# Designing an antibody Fv against a DNA polymerase V subunit

The starting design is an antibody Fv with no reliably modelled position on its target, the autoproteolytic subunit of translesion error-prone DNA polymerase V from Betaproteobacteria. All structures and binding effects here are computed, not measured.

Target: MSLDAHLVEHREATFFARVAGDSMTGFGIHDGDLLVVDRAREAADRSVVIAVVDGEFTVKQLCRLPEGVLLRACGQGHGDILVTAEQNLTIWGVVRWAIHRV

Starting design: VH: EVQLQQSGPGLVKPSQTLSLTCAISGDSDPGELALWNWIRQSPSRGLEWLGRTSLLNPDWNDYAVSVKSRITINPDTSKNQFSLQLNSVTPEDTAVYYCARFEVLLRYDGPIITDSVWGQGTMVTVSS VL: QAVVTQPASVSGSPGQSITISCTGTSSDIGNYKDISWYQQHPGKAPKLIIYEVSKRPSGISYRFSGSKSGNTASLTISGLQAEDEANYYCSSSGSGLSFGGGTKVTVL

The predicted pose of the binder on its target:
Amino acid sequence: MSLDAHLVEHREATFFARVAGDSMTGFGIHDGDLLVVDRAREAADRSVVIAVVDGEFTVKQLCRLPEGVLLRACGQGHGDILVTAEQNLTIWGVVRWAIHRV
Amino acid sequence: EVQLQQSGPGLVKPSQTLSLTCAISGDSDPGELALWNWIRQSPSRGLEWLGRTSLLNPDWNDYAVSVKSRITINPDTSKNQFSLQLNSVTPEDTAVYYCARFEVLLRYDGPIITDSVWGQGTMVTVSS
Amino acid sequence: QAVVTQPASVSGSPGQSITISCTGTSSDIGNYKDISWYQQHPGKAPKLIIYEVSKRPSGISYRFSGSKSGNTASLTISGLQAEDEANYYCSSSGSGLSFGGGTKVTVL
Repeated sequence: MSLDAHLVEHREATFFARVAGDSMTGFGIHDGDLLVVDRAREAADRSVVIAVVDGEFTVKQLCRLPEGVLLRACGQGHGDILVTAEQNLTIWGVVRWAIHRV
Repeated sequence: EVQLQQSGPGLVKPSQTLSLTCAISGDSDPGELALWNWIRQSPSRGLEWLGRTSLLNPDWNDYAVSVKSRITINPDTSKNQFSLQLNSVTPEDTAVYYCARFEVLLRYDGPIITDSVWGQGTMVTVSS
Repeated sequence: QAVVTQPASVSGSPGQSITISCTGTSSDIGNYKDISWYQQHPGKAPKLIIYEVSKRPSGISYRFSGSKSGNTASLTISGLQAEDEANYYCSSSGSGLSFGGGTKVTVL
């Protein structure tokens, strides 16, 4: 089995991005990791996504709540974004893999 | 290594549309996420960011408030280039226009710009 | 249009250290995560020399250092050399990019 065939489901809609910082270790994502991001996949509840809120890129867990969409960091309450009606949210893709070099 | 080559006319009459193109060549590493920007510079305004787009998400744009009603930035992934159109120009739009690639790292609370590659600049004069 | 303010000029003698300030409102500098500095020689495009307040891209001399305190970001150039004579711009990113008005550095 090639890693490419296993990791990359939608080739023309897949891109890679590097991560900085350690605020996402609760998602298993560490500083310097290479993310495999699928732009063709619809984000489900609890998906880890690359989102843009008012022009600012972020990596969060998407949570669907009765009052709207919450973009969670890996910890309770800290760094979370409750998306309001005044904000522009774009989901750039669903994070499928984090590749960590040991 | 990525290189940017600008093209477009250097003289535009008032009320017309300024139109510039930025051609992208060279290779980048697969893990590099980049945004593609237009920035202008004049003696009276200094450096002024106009907007940005993505070749990965070509329907997405982010424009400076000061020009949002007049600007369009179009990515063209098939030609590996992106363009600027600025409508209804006045002499105050006279400037050197730059295209720029900004490489970013993702963070939970916003991206970090870690590198930039700029075009050579195009002097655009708006005069009758 | 620029949200941040820089001095128009700063000068120093070869070998000295100089500091350029970049001051904004409490919401412009204090809250920004990515404060950058660009160097621009006459007739050339700007070049990124500091990002994320204090980090240097590859190939940038250790003589360039950055810091932030409250609503003010600072660029320090130590061991001033003739080739440091240029314009320097601070920049902050939020919902877009903002540039300071620029500071001309003169080496005496």

Binder residues are marked VH or VL, and unmarked residues belong to the target. Numbering runs sequentially along each chain. Each mutant is compared with the baseline, the best design so far.

## 1. VH G31T

What happens when a CDR-H1 glycine becomes threonine?

Prediction: The mutant is expected to be a stronger binder and becomes the baseline. The Fv now adopts a defined pose, with VH Thr31 against Leu34. Adding a side chain probably gives the loop a hydrophobic foothold.

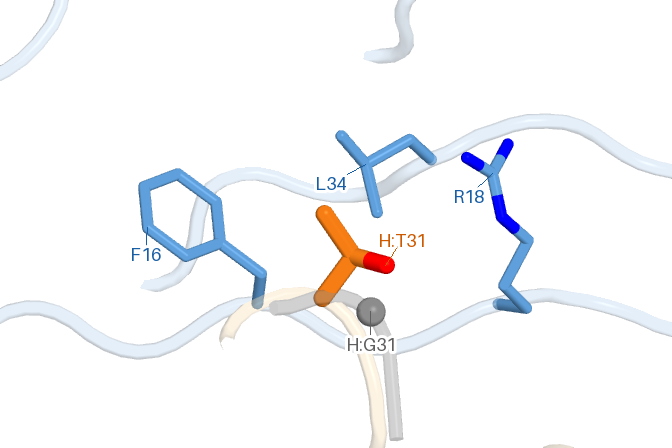
VH G31T beside Phe16, Arg18 and Leu34, with the old residue gray, the new orange and the target blue. In every panel, a dashed line is a polar contact in that particular model; the description keeps to bonds found in a majority of the models.

## 2. VH Y108L

How does leucine fare in place of this CDR-H3 tyrosine?

Prediction: It is predicted to be highly deleterious. VH Tyr108 lies against Ser23, Met24, Lys60, Ala73, Cys74 and His78, and hydrogen-bonds to Lys60 and the Gly79 backbone. With leucine the pose becomes uncertain, suggesting that this site prefers a ring with polar atoms.

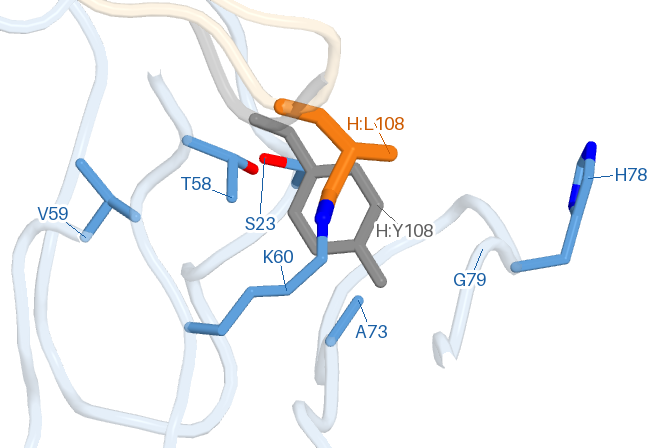
VH Y108L among Ser23, Lys60, Ala73, His78 and Gly79.

## 3. VH L106Y

What if a CDR-H3 leucine becomes tyrosine?

Prediction: The mutation is expected to hurt badly. VH Leu106 nestles against Ala17, Ile50, Phe57 and Val59 while pairing backbones with Arg18 and Ala20. The mutant has no dependable placement, perhaps because tyrosine overfills this hydrophobic site.

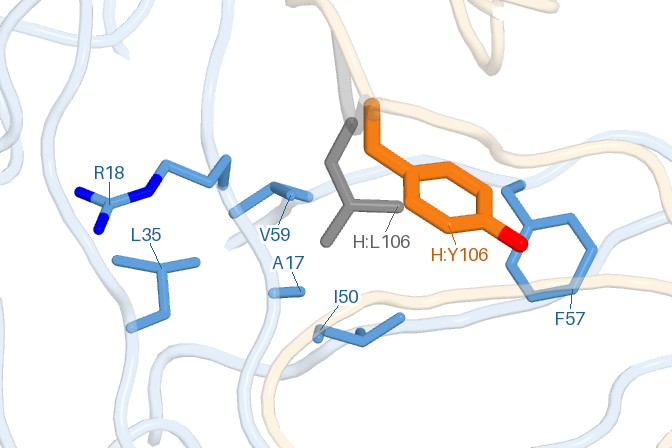
VH L106Y overlaid on the baseline pose near Ala17, Ile50, Phe57 and Val59.

## 4. VH P111E

What does glutamate do at this CDR-H3 proline position?

Prediction: It is predicted to impair binding severely. VH Pro111 rests on Phe57, and a charged carboxylate is probably a poor partner for that nonpolar ring. No clear binding mode remains.

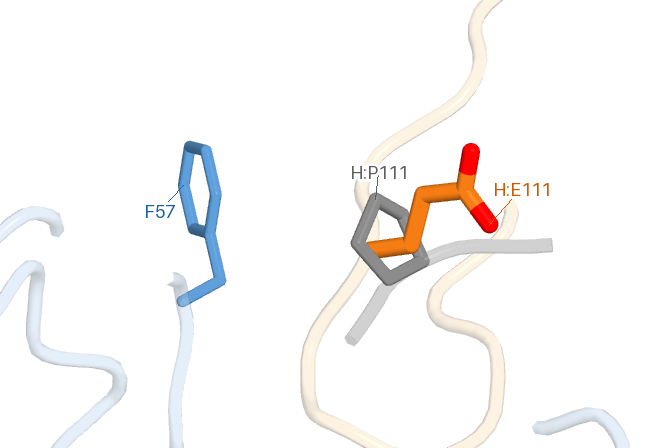
VH P111E beside Phe57.

## 5. VL G94R

What follows from putting arginine into CDR-L3?

Prediction: The change is predicted to be neutral and is not kept. VL Gly94 only grazes Gly55 and Glu56. Arginine finds no lasting contact, despite the nearby negative charge.

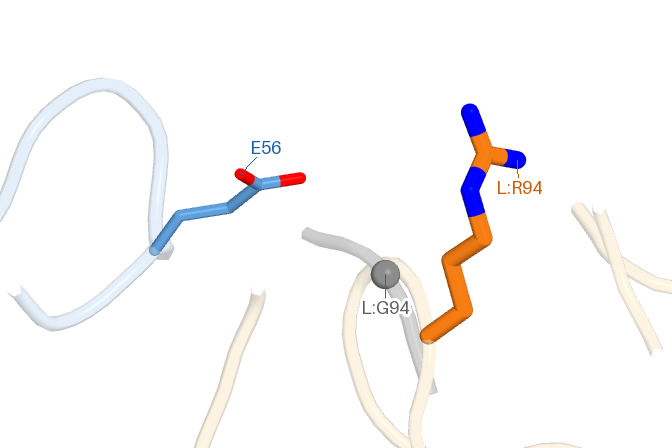
VL G94R near Glu56.

## 6. VH R107F

How does phenylalanine compare with arginine in CDR-H3?

Prediction: A much weaker binder is expected. VH Arg107 merely brushes Ala20, Met24, Phe57 and Thr58, yet the mutant cannot be placed reliably. These light contacts do not explain the loss.

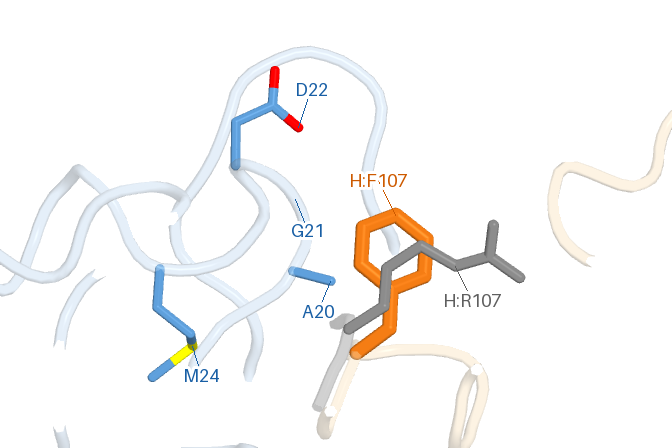
VH R107F near Ala20, Gly21, Asp22 and Met24.

## 7. VH T31V

What if the new CDR-H1 threonine becomes valine?

Prediction: Valine is predicted to be tolerated without gain, so threonine stays. Both touch Leu34, although in the mutant VH Leu106 loses contact with Phe57. The shared branched shape seems to matter more than the hydroxyl.

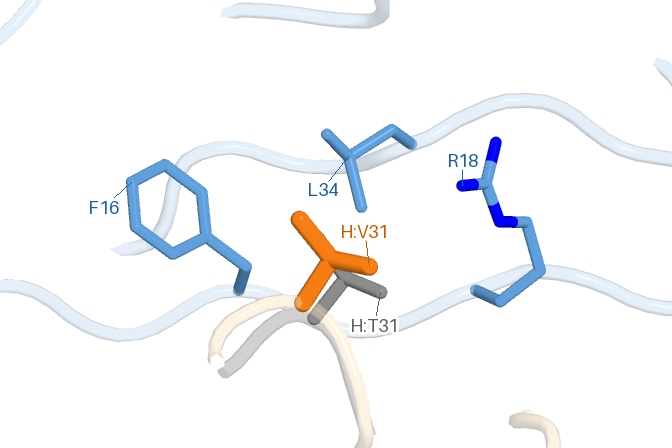
VH T31V beside Phe16, Arg18 and Leu34.

## 8. VH L105D

What is the effect of aspartate at this CDR-H3 position?

Prediction: It is predicted to be very damaging. VH Leu105 leans on Arg18 and Ala20. Aspartate might seem a natural partner for arginine, but the pose becomes unreliable, suggesting that nonpolar packing counts for more here.

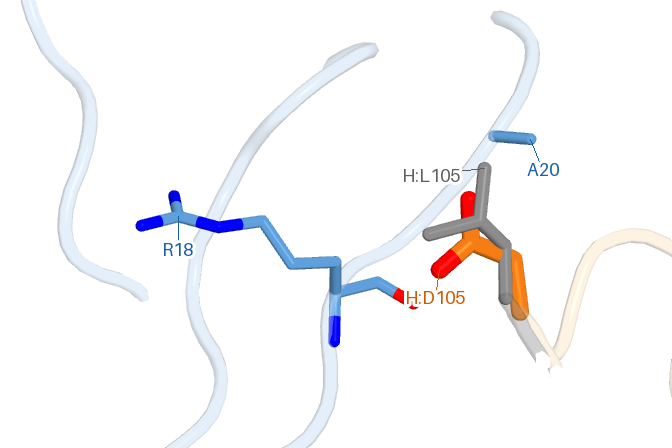
VH L105D overlaid on the baseline pose near Arg18 and Ala20.

## 9. VH L33I

What happens when a CDR-H1 leucine is swapped for its isomer?

Prediction: Isoleucine is expected to hurt greatly. VH Leu33 sits against Phe15 and Ala17 on a target strand, whereas the mutant has no settled position. Branching closer to the backbone may spoil the fit.

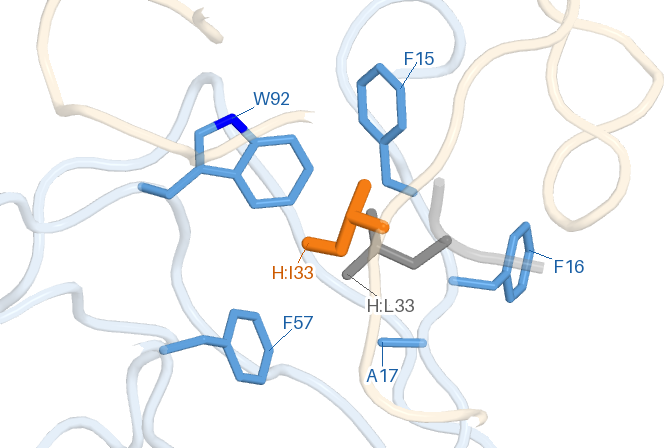
VH L33I near Phe15, Ala17, Phe57 and Trp92.

## 10. VH Y108H

How does histidine fare in place of the CDR-H3 tyrosine?

Prediction: It is predicted to improve binding greatly and joins the baseline. Histidine retains packing with Met24, Lys60, Ala73 and Cys74, and its backbone still bonds to Thr58 and Val59. It gives up Ser23 and His78, and trades the Lys60 and Gly79 hydrogen bonds for one to the Cys74 backbone.

Nearby, VH Asp109 gains a salt bridge with Lys60 and VH Arg107 settles onto Ala20, while VH Leu106 leaves Phe57. The smaller ring may free Lys60 for that charge pairing.

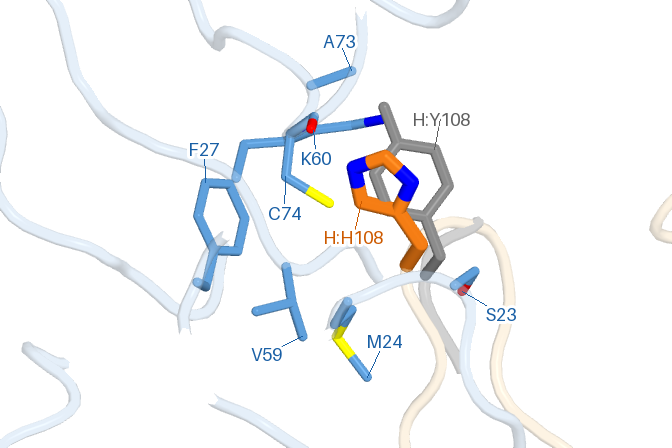
VH Y108H among Met24, Val59, Lys60, Ala73 and Cys74.

## 11. VH G110P

What if a CDR-H3 glycine becomes proline?

Prediction: The mutation is predicted to be strongly deleterious. VH Gly110 forms a main-chain hydrogen bond with the Phe57 backbone. Proline lacks an amide hydrogen and restricts backbone angles, either of which could explain the mutant's uncertain pose.

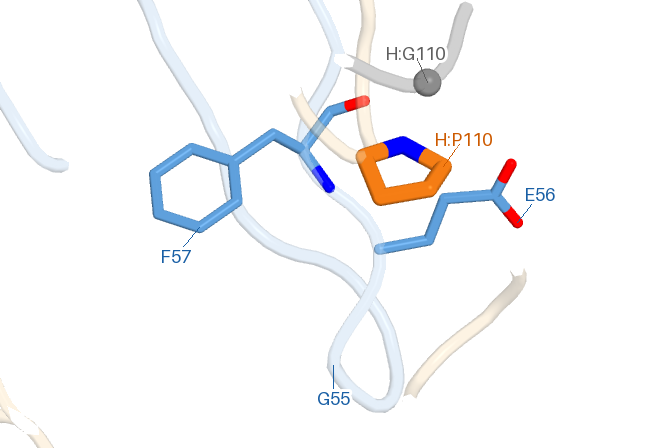
VH G110P overlaid on the baseline pose near Gly55, Glu56 and Phe57.

## 12. VH W60I

How does isoleucine compare with tryptophan in CDR-H2?

Prediction: The mutant is expected to be a weaker binder. VH Trp60 covers Val52, Phe57, Thr90 and Trp92, and the smaller isoleucine misses Phe57. Contacts also disappear between VH Leu35 and Trp92, VH Leu106 and Val59, and VH His108 and the Cys74 backbone, so the large ring may brace the wider interface.

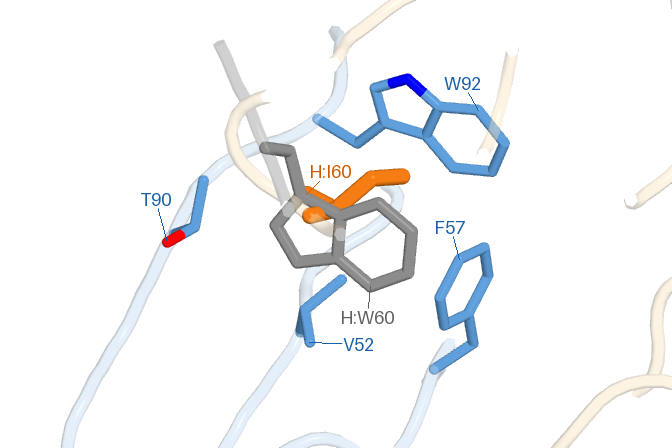
VH W60I beside Val52, Phe57, Thr90 and Trp92.

## 13. VH P30L

What does leucine do in place of the CDR-H1 proline?

Prediction: It is predicted to impair binding sharply. Either residue only skims Phe16. Farther away, VH His108 exchanges Met24 for Ser23, and VH Asp109 loses its salt bridge with Lys60. Proline may act indirectly by shaping its loop.

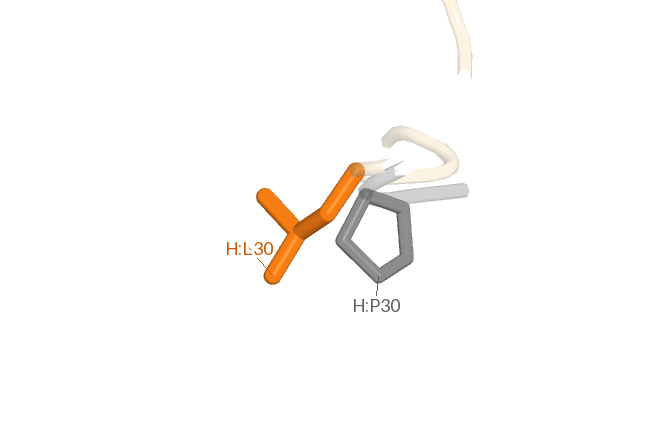
VH P30L, with no target residue close enough to draw.

## 14. VH L106V

What happens when this CDR-H3 leucine is shortened to valine?

Prediction: A far weaker binder is expected. VH Leu106 reaches Ala17, Ile50 and Val59 in the baseline. Valine is also hydrophobic but probably too short to span them, and no convincing pose emerges.

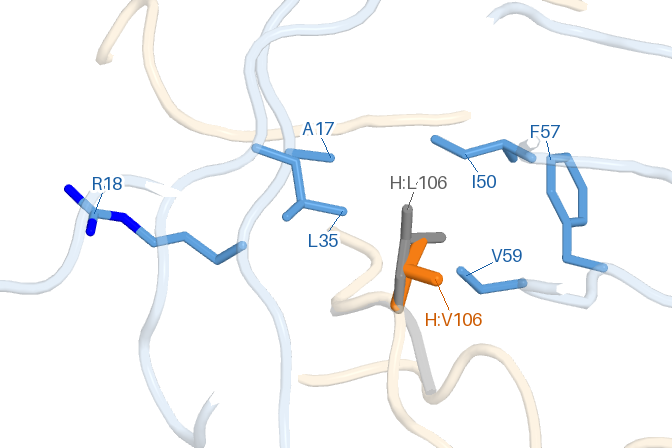
VH L106V overlaid on the baseline pose near Ala17, Ile50 and Val59.

## 15. VH P111V

What does valine do at the CDR-H3 proline position?

Prediction: It is predicted to be highly advantageous and is carried forward. Valine preserves the Phe57 contact, while VH His108 gains hydrogen bonds to the Ser23 backbone and, through its own backbone, to Lys60. Valine may let the loop adjust while, unlike glutamate, staying nonpolar.

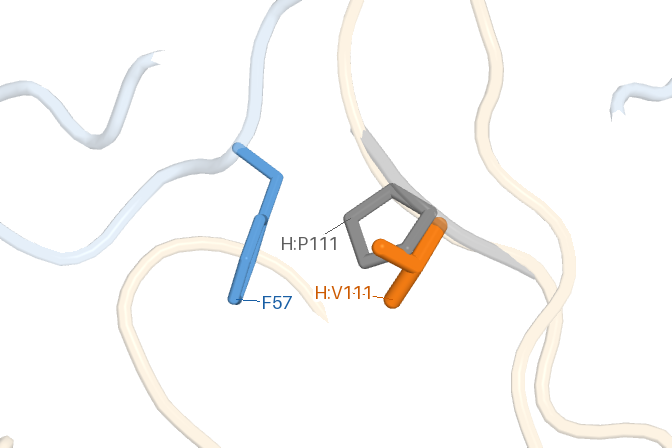
VH P111V beside Phe57.

## 16. VH L106D

How does aspartate fare in place of VH Leu106?

Prediction: It is predicted to be severely damaging. Leucine's contacts with Ala17, Ile50 and Val59 give way to an undefined pose, probably because burying a charge among nonpolar side chains is costly.

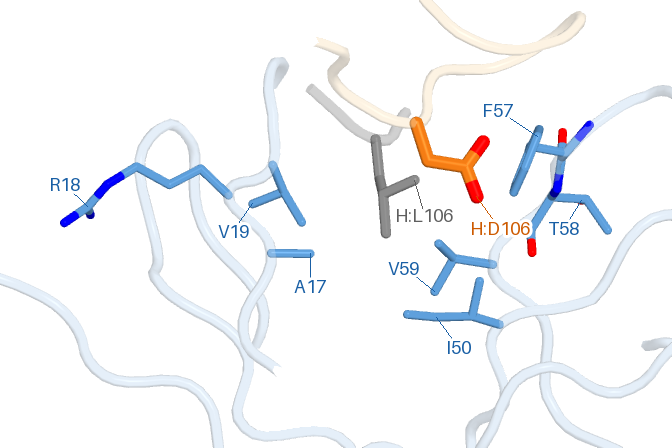
VH L106D overlaid on the baseline pose near Ala17, Ile50 and Val59.

## 17. VH N57G

What if a CDR-H2 asparagine becomes glycine?

Prediction: The effect is predicted to be neutral, so the baseline stands. Asparagine's contact with Trp92 is replaced by a hydrogen bond from the glycine backbone to Arg39, and VH His108 adds one to the Val59 backbone. The gains and loss may cancel.

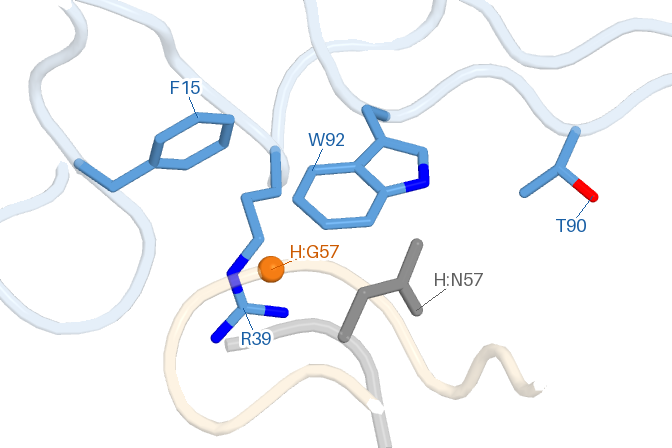
VH N57G near Phe15, Arg39, Thr90 and Trp92.

## The final design

The best design is VH G31T+Y108H+P111V. It has a confidently modelled interface and is expected to be a much stronger binder than the starting design.

Final design: VH: EVQLQQSGPGLVKPSQTLSLTCAISGDSDPTELALWNWIRQSPSRGLEWLGRTSLLNPDWNDYAVSVKSRITINPDTSKNQFSLQLNSVTPEDTAVYYCARFEVLLRHDGVIITDSVWGQGTMVTVSS VL: QAVVTQPASVSGSPGQSITISCTGTSSDIGNYKDISWYQQHPGKAPKLIIYEVSKRPSGISYRFSGSKSGNTASLTISGLQAEDEANYYCSSSGSGLSFGGGTKVTVL

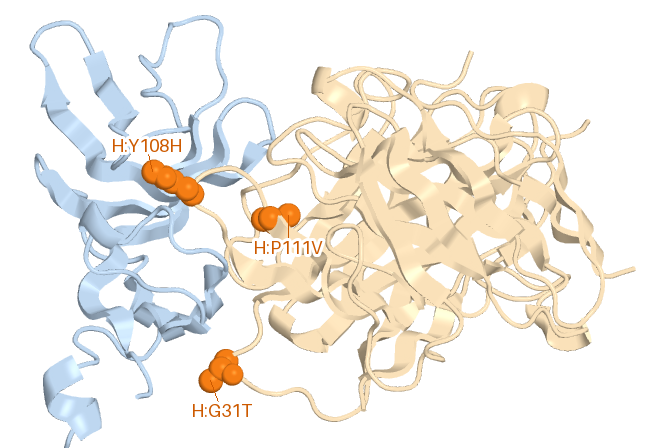
The final complex, with the target pale blue, the binder pale orange and the side chains of VH G31T+Y108H+P111V as orange spheres.

## What this target wants

The predictions favor a CDR-H3 that pairs its backbone with the target's strands through VH Leu106, VH His108 and VH Gly110. Leucine best suits the Ala17, Ile50 and Val59 site at VH 106. A compact polar ring is preferred at VH 108, beside the salt bridge from VH Asp109 to Lys60. Nonpolar side chains suit VH 105 and VH 111, with valine preferred at the latter.

Around this loop, the models favor a small branched residue at VH 31 against Leu34, leucine at VH 33 against Phe15, and a large aromatic at VH 60 reaching Phe57 and Trp92. VL Lys33 adds a salt bridge with Glu56.

The predictions argue against putting acidic residues at the nonpolar CDR-H3 contacts, resizing VH Leu106, changing the branching of VH Leu33 or placing proline at VH 110. They also favor keeping VH Pro30 and VH Arg107, which appear to matter more than their light contacts suggest.